Interviewer: The target is an anti-sigma factor antagonist from Streptomyces, with this sequence: MERGRFQVQGEVQSAGIGVVRVSGELDYDGVAALEDAVRSVRALGSHCLLLDLSGLTFMDSSGVNALLKARRDAHVTGGWMRIAGPQPPVLKVIELVGLDQAIPLYNSVSDALEA

The starting minibinder has this sequence: DLELIRRLEQNRADIPESQKILDELYKLALKRASGGKRKEVEETHELIMKQLPETYERAKKRIAELRKQPGATGNN

In silico complex, binder last:
């Protein structure tokens, strides 16, 4: 069944922050959808990206590449990127590769919005 | 299909820049690690650096094989 597959939704919050929410497993099949969602919130004028990983259960090397590209895009336009709610398996990958030293992590979307 | 192929090639072209950033983050992660965590950091870095181009090569091969299937595209 496809219900556990990668899903992504993007929206721009009232403060102009692009919130992209993901669930499932982020591998190459999901990277294009993630990129589309990020591009969509940017096209609506958001230069600040909040990536909600609370529904994400797995991330491989293509996912890591996608996060770095999103970070670069936000920083090039003077914005920022923040990550909210990574589950333990994904958090371990983030910490082992050092990604948390390049992208701030928060426990929840609410915390990331108020930072 | 053509848009997917173009995105695959763009993502592949971005790998060297991502690897440069990952190398810098690796140095920072090693600096903060102690004991057994240092080995885990090193092993994860080696794995990610090897896997990143392989993932895109596999996707490219899969797309190419789908385009060769006669039943799927035989008239075009």
């Amino acid at each position: 069944m496809e219900r556990g597959r990668f899903q992504v939704q993007g929206e721009v919050q009232s403060a102009g922050i692009g919130v992209v929410r993901v669930s499932g497993e982020l591998d190459y099949d999901g990277v294009a959808a993630l990129e589309d969602a990020v591009r969509s919130v940017r096209a609506l004028g958001s230069h600040c990206l909040l990536l909600d990983l609370s529904g994400l259960t797995f991330m491989d090397s293509s996912g890591v590449n996608a996060l770095l590209k999103a970070r670069r895009d936000a920083h090039v336009t003077g914005g920022w990127m923040r990550i909210a709610g990574p589950q333990p398996p994904v958090l371990k990958v983030i910490e082992l590769v050092g990604l948390d030293q390049a992208i701030p992590l928060y426990n929840s979307v609410s915390d990331a919005l108020e930072a | 299909d053509l848009e997917l192929i173009r995105r695959l090639e763009q993502n592949r072209a971005d790998i060297p820049e991502s690897q440069k950033i990952l190398d810098e983050l690796y140095k920072l992660a090693l600096k903060r690690a102690s004991g057994g965590k240092r080995k885990e950091v090193e092993e994860t870095h080696e794995l990610i650096m090897k896997q990143l181009p392989e993932t895109y090569e596999r996707a490219k091969k899969r797309i190419a094989e789908l385009r060769k299937q006669p039943g799927a595209t035989g008239n075009n």

Designer: All structures and shifts in binding described here are computed predictions, unconfirmed by measurement.

Interviewer: What happens with alanine in place of Leu2, at the start of the binder's first helix?

Designer: The change is predicted to be advantageous. Neither side chain stays in contact with the target, so the interface doesn't explain the gain. This variant becomes the template, the best design so far, on which further changes are made.

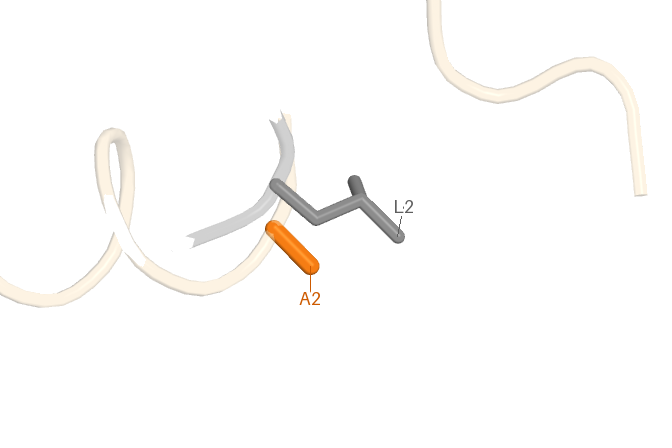
Alanine (orange) in place of binder Leu2 (gray), with no target residue, otherwise shown in blue, near enough to draw. In every panel, a dashed line is a polar contact in that particular model; the text follows the consensus of the predictions, so the two can differ.

Interviewer: And glutamate in place of Ile21, with histidine in place of Ala59?

Designer: The pair is predicted to improve binding, and both changes enter the template. In the first helix, Ile21 only grazes the target's Leu68, whereas glutamate forms salt bridges with its Arg71 and Arg72. In the second helix, histidine keeps alanine's contact with target Tyr28 and adds a hydrogen bond to it. Each offers a partner to a polar part of the target, so either or both could be responsible.

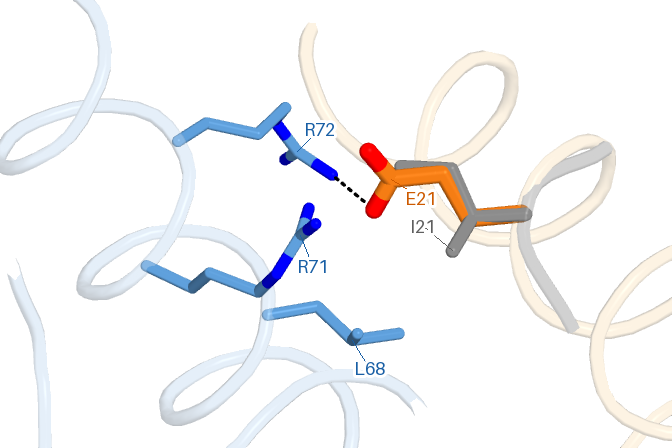
Glutamate in place of binder Ile21, with target Leu68, Arg71 and Arg72.

Interviewer: What about glutamine in place of both Leu28 and Glu40?

Designer: That is predicted to be tolerated, without gain, so the template stays. Gln28 rests against target Gln101 as leucine does. Gln40, in the second helix, still lies against target Leu96 and trades the salt bridge with target Lys92 for a hydrogen bond. A neutral partner for that lysine seems sufficient.

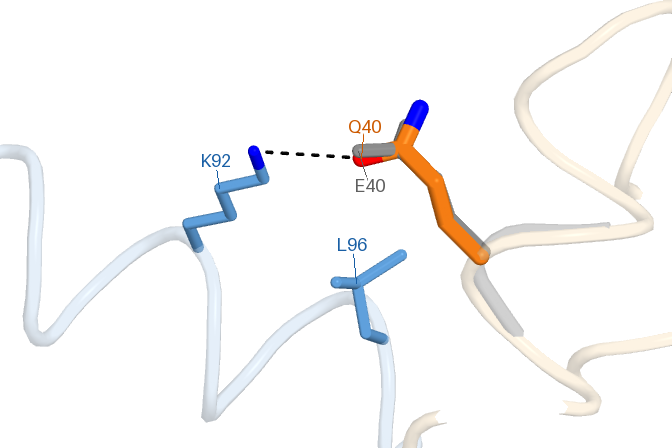
Glutamine in place of binder Glu40, with target Lys92 and Leu96.

Interviewer: How does threonine in place of Ile15 fare, with aspartate in place of Glu40?

Designer: The calculation strongly disfavors it. Binder residue 15 only brushes target Asn65 either way. Aspartate keeps the contact with target Leu96 but loses the salt bridge to Lys92. Being one carbon shorter than glutamate, it may lack the reach, although the threonine could also contribute to the loss.

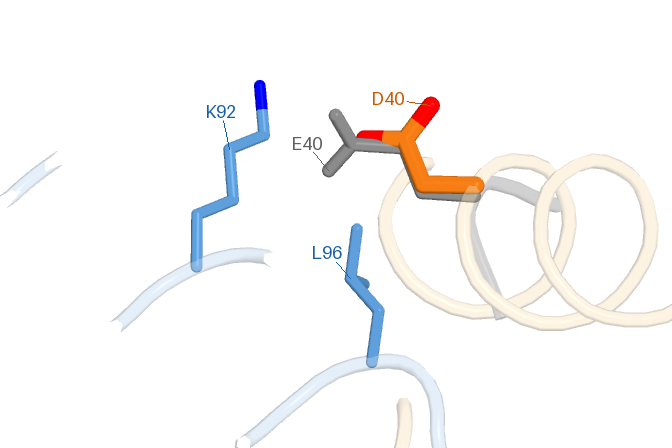
Aspartate in place of binder Glu40, with target Lys92 and Leu96.

Interviewer: Suppose the first helix has proline in place of Ala29 and glutamate in place of Arg32.

Designer: This variant is predicted to destabilize the complex. Arg32 hydrogen-bonds to the backbone of target Glu95, pairs with Asp100 and touches Gln101; glutamate keeps none of this. Proline settles against target Gly98, but it tends to disrupt helices. Farther away, binder Arg58 and His59 lose interactions with target Tyr28, so several causes are plausible.

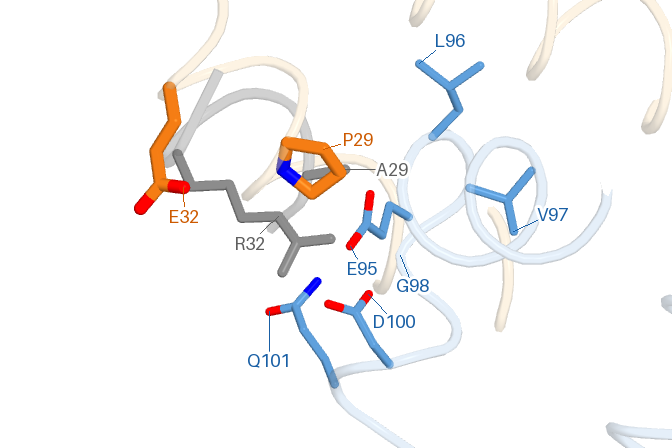
Proline and glutamate in place of binder Ala29 and Arg32, with target residues including Glu95, Gly98, Asp100 and Gln101.

Interviewer: What of asparagine in place of Leu22, with lysine in place of Ala29?

Designer: They are predicted to be very damaging. Leu22 sits against the target's hydrophobic Val64 and Leu68, which asparagine hardly reaches. Lysine gains a hydrogen bond to the backbone of target Glu95 and a salt bridge to Asp100, while binder Ser18, Leu28 and Val41 lose contacts. The new polar bonds probably cannot repay the lost hydrophobic packing.

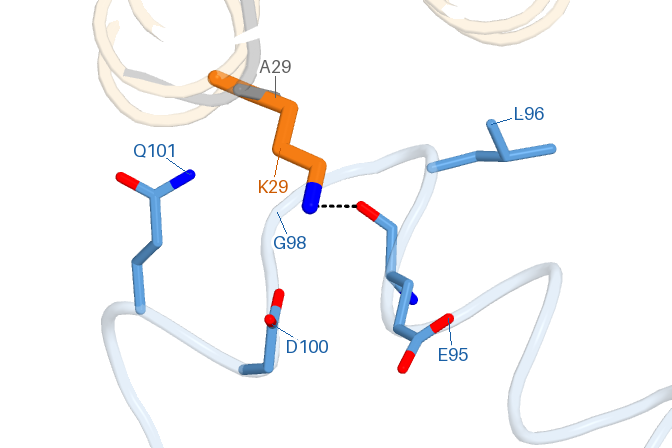
Lysine in place of binder Ala29, with target Glu95, Leu96, Gly98, Asp100 and Gln101.

Interviewer: And alanine in place of Glu17, with aspartate in place of Tyr26?

Designer: That variant is inferior by the score. Alanine still touches target Arg72, and aspartate, like tyrosine, only skims target Val97, so the local contacts explain little. Elsewhere, binder Arg58 lets go of target Tyr28 and Asp29, while binder Arg7 and Leu52 gain contacts.

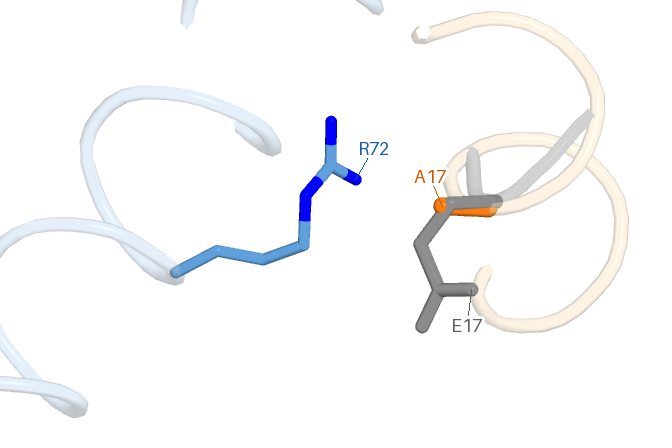
Alanine in place of binder Glu17, with target Arg72.

Interviewer: What about glutamate in place of Ala13, with histidine in place of Tyr26?

Designer: This pair is favored by the calculation and joins the template. Both sit in the first helix, where residue 13 has no lasting target contact and residue 26 remains at the fringe of target Val97. The contacts give no reason for the improvement.

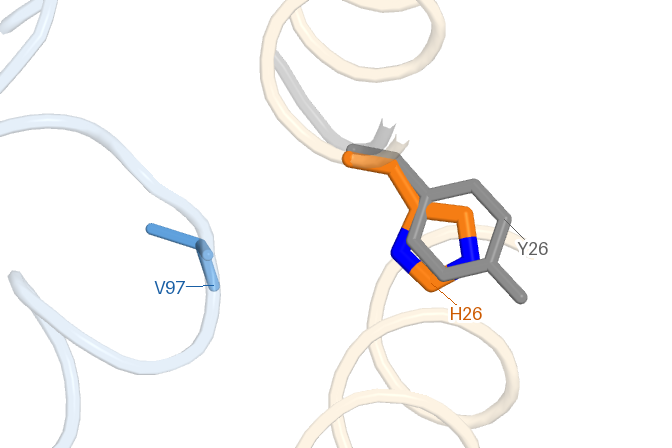
Histidine in place of binder Tyr26, with target Val97.

Interviewer: How does glutamate in place of Arg32 do alongside alanine in place of Gln51?

Designer: The combination is predicted to impair binding. Arginine's bonds to target Glu95 and Asp100 disappear, and a negative side chain is probably a poor match for that acidic patch. In the second helix, alanine also gives up glutamine's hydrogen bond to target Ser61, so the cost can't be assigned to one change.

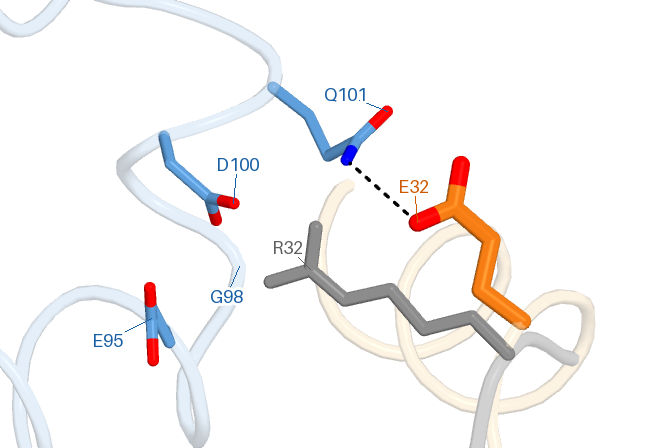
Glutamate in place of binder Arg32, with target Glu95, Gly98, Asp100 and Gln101.

Interviewer: Take phenylalanine in place of Glu40 and leucine in place of Val41.

Designer: The result is far inferior by the score. Leucine meets target Leu96 as valine does, but phenylalanine scarcely touches it and cannot form the salt bridge to Lys92. Binder Asp14 and Arg32 also lose hydrogen bonds. Together with the glutamine and aspartate variants, this suggests that position 40 needs a polar group able to reach the target's lysine.

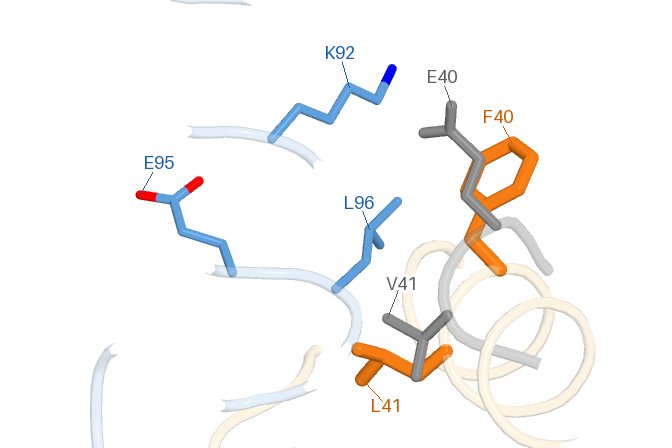
Phenylalanine and leucine in place of binder Glu40 and Val41, with target Lys92, Glu95 and Leu96.

Interviewer: What does threonine in place of Glu17 do by itself?

Designer: It is disfavored by the calculation. Threonine still leans on target Arg72, but binder Asp14 loses its backbone hydrogen bond with that arginine and its salt bridge with target Lys69. Binder Asn11 also loses its bond to target Glu35. Threonine branches close to the backbone and may unsettle this stretch of helix in this template.

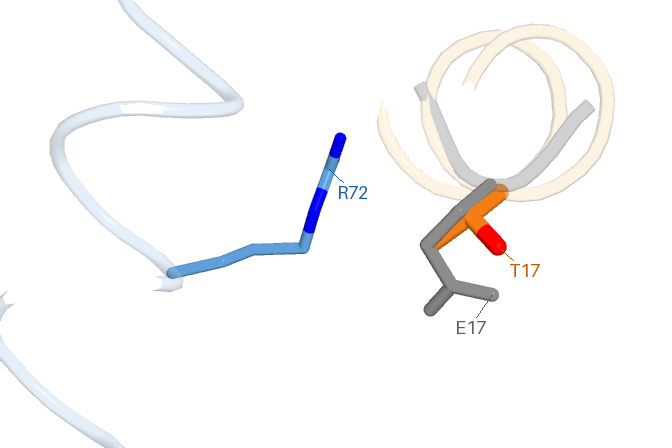
Threonine in place of binder Glu17, with target Arg72.

Interviewer: And tyrosine in place of Ile15, with aspartate in place of Glu17?

Designer: Those changes are predicted to be damaging. Tyrosine loses isoleucine's faint contact with target Asn65, while aspartate stays against target Arg72. Binder Asp14 is disturbed again, losing its salt bridge and backbone hydrogen bond with Arg72. New hydrogen bonds from binder Asn11 and Tyr56 apparently don't compensate.

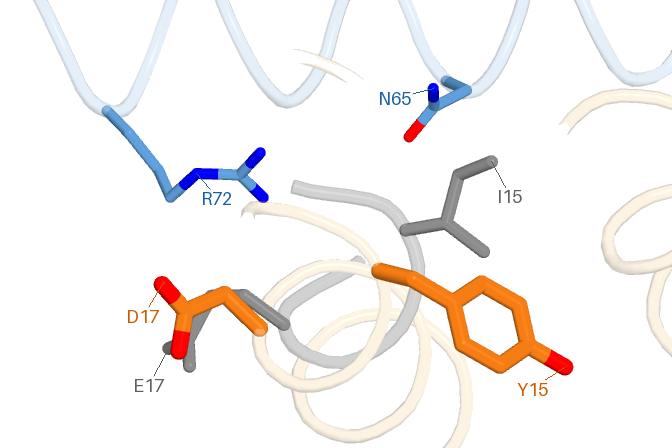
Tyrosine and aspartate in place of binder Ile15 and Glu17, with target Asn65 and Arg72.

Interviewer: What happens with lysine in place of both Pro16 and Pro53?

Designer: The variant is predicted to stabilize the complex and becomes the template. Neither position holds a target contact before or after. Proline lacks the backbone hydrogen used in helical bonding, so replacing one in each helix may steady the fold. Binder Ser18 and Leu22 gain contacts with target Leu68 and Val97, respectively, though binder Asn11, Val41 and Arg62 lose some.

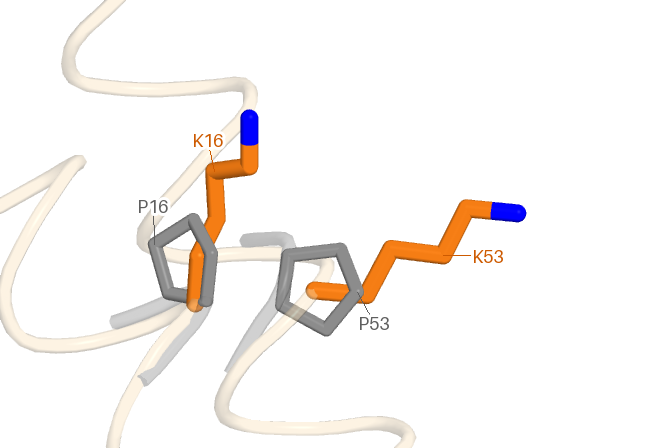
Lysines in place of binder Pro16 and Pro53, with no target residue near enough to draw.

Interviewer: How about aspartate in place of Ser18, with glutamate in place of Arg32?

Designer: That is predicted to impair binding greatly. Aspartate keeps serine's contacts with target Asn65 and Leu68, and exchanges a hydrogen bond to Arg72 for a salt bridge. Glutamate bonds to target Gln101 but abandons Glu95 and Asp100, and the binder's second helix loses contacts with target Tyr28. Every variant with Glu32 fares worse, which casts suspicion on it, though it never appears alone.

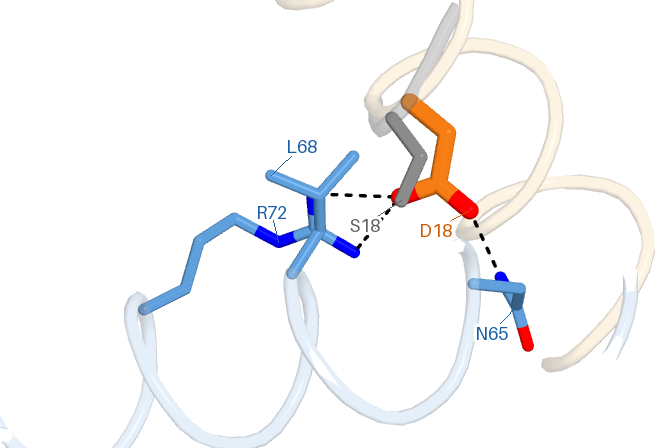
Aspartate in place of binder Ser18, with target Asn65, Leu68 and Arg72.

Interviewer: And phenylalanine in place of Glu21, with histidine in place of Leu52?

Designer: The calculation disfavors them. Phenylalanine lies against target Leu68, Arg71 and Ala102 but forfeits the salt bridges to Arg71 and Arg72. Histidine keeps leucine's contacts and adds a hydrogen bond to the backbone of target Ser61, while binder His59 loses its bond to target Tyr28. Charge pairing may be worth more than hydrophobic bulk at position 21.

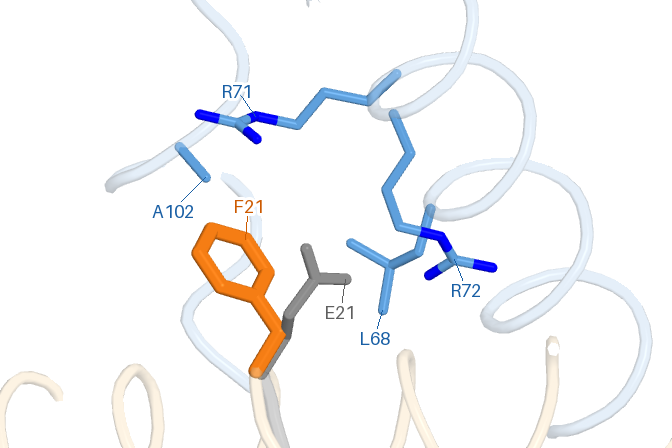
Phenylalanine in place of binder Glu21, with target Leu68, Arg71, Arg72 and Ala102.

Interviewer: Suppose the second helix has methionine in place of Gln51 and tyrosine in place of Arg62.

Designer: The pair is predicted to be tolerated, and the template is unchanged. Methionine loses glutamine's hydrogen bonding to target Ser61, and tyrosine loses arginine's to target Tyr28. Those bonds appear dispensable, which also points toward Glu32 as the problem in the earlier variant with Ala51.

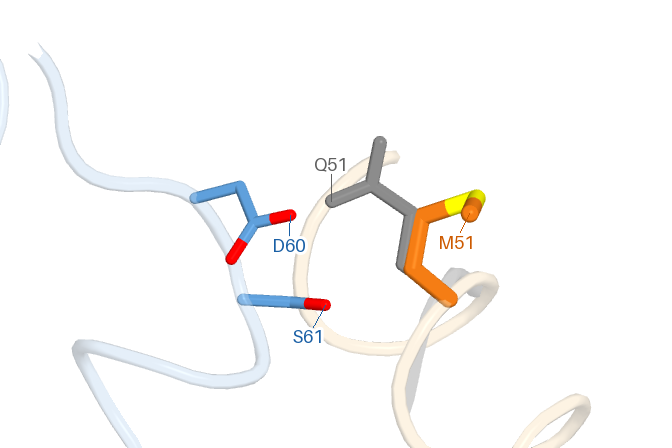
Methionine in place of binder Gln51, with target Asp60 and Ser61.

Interviewer: What about phenylalanine in place of Asp14, with alanine in place of Ser18?

Designer: This variant is inferior by the score. Phenylalanine spreads over target Asn65, Leu68, Lys69 and Arg72, but aspartate's salt bridges to the latter two vanish. Alanine cannot make serine's hydrogen bonds to Asn65 and Arg72, and binder Glu17 takes over from Glu21 in pairing with that arginine. This basic patch seems to prefer polar partners.

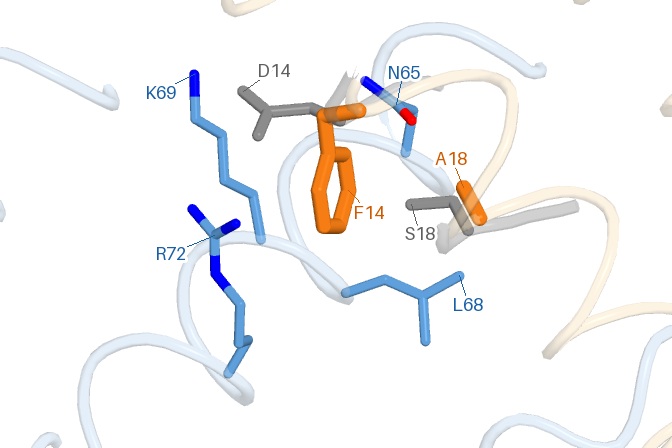
Phenylalanine and alanine in place of binder Asp14 and Ser18, with target Asn65, Leu68, Lys69 and Arg72.

Interviewer: How does lysine in place of Arg32 fare, with methionine in place of Thr44?

Designer: It is about level by the score, so neither change is kept. Lysine preserves the salt bridge to target Asp100 without the backbone bond to Glu95, suggesting that positive charge is what matters most. Methionine retains threonine's contact with target Leu96 and also reaches Val93, with no net benefit for the variant.

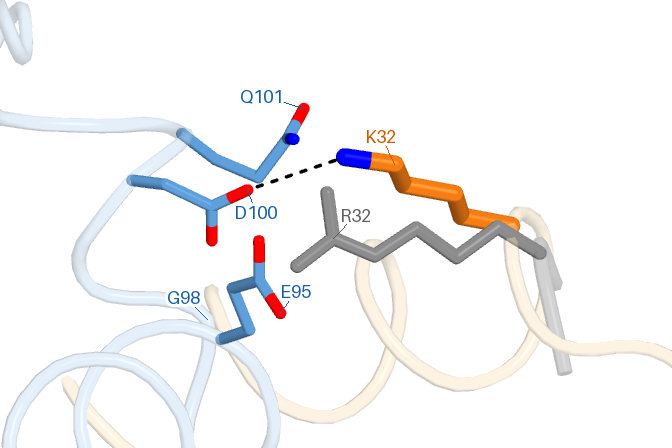
Lysine in place of binder Arg32, with target Glu95, Gly98, Asp100 and Gln101.

Interviewer: And threonine in place of Glu17, on the present template?

Designer: Here it is predicted to be tolerated, though it isn't carried forward. Either residue touches target Arg72, and this time binder Asp14 keeps its bonds. The template has since lost Pro16 and Pro53, so perhaps a steadier helix accommodates threonine more easily. The same change can fare differently in different surroundings.

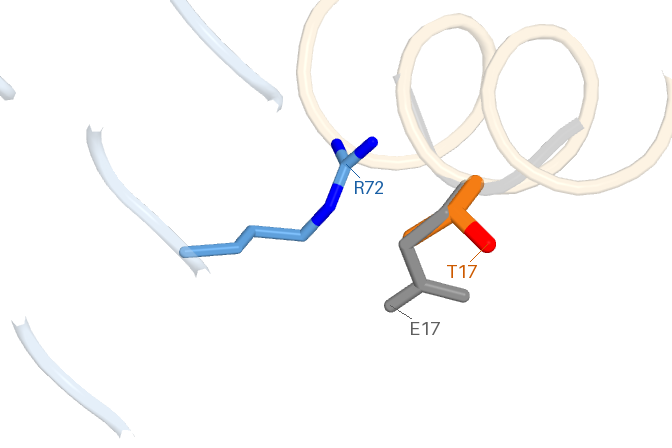
Threonine in place of binder Glu17, beside target Arg72.

Interviewer: Which design is best overall?

Designer: The template with Ala2, Glu13, Lys16, Glu21, His26, Lys53 and His59 is far superior to the start by the score, and its interface is predicted with confidence. Its sequence is: DAELIRRLEQNREDIKESQKELDELHKLALKRASGGKRKEVEETHELIMKQLKETYERHKKRIAELRKQPGATGNN

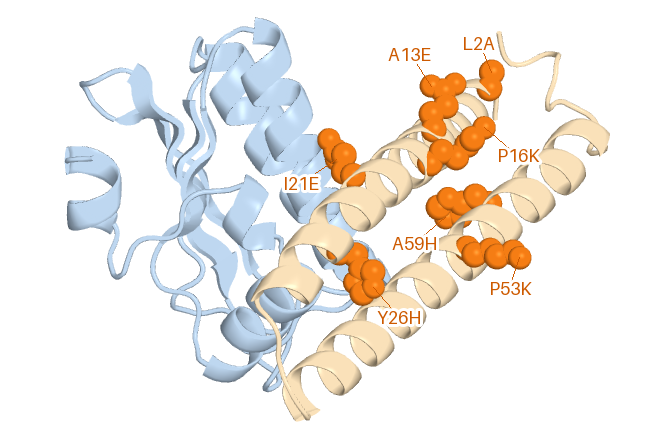
The final complex, with the target pale blue, the binder pale orange and side chains that differ from the start as orange spheres.

Interviewer: So what does this target want from a binder?

Designer: The predictions favor a hydrophobic center flanked by matched charges, although most changes come in pairs, so individual roles are inferred. At the center, binder Leu22 covers target Val64, Leu68 and Val97, while binder Leu25 lies against Gly98, Leu99 and Ala102. On one side, acidic residues at binder positions 14 and 21, with serine at 18, meet the target's Lys69, Arg71 and Arg72. On the other, arginine or lysine at binder position 32 pairs with target Asp100.

In the second helix, the calculation favors glutamate or glutamine at position 40 to reach target Lys92, and accepts threonine or methionine at 44 against target Leu96. Binder Ile48 and Leu52 rest on target Ser61, and histidine at 59 offers target Tyr28 both packing and a hydrogen bond. Replacing the helical prolines at 16 and 53 is favored too.

The variants predicted to do worse suggest avoiding a negative charge at 32, a small polar residue at 22, a shorter or aromatic side chain at 40, and aromatic rings that displace the salt bridges at 14 and 21.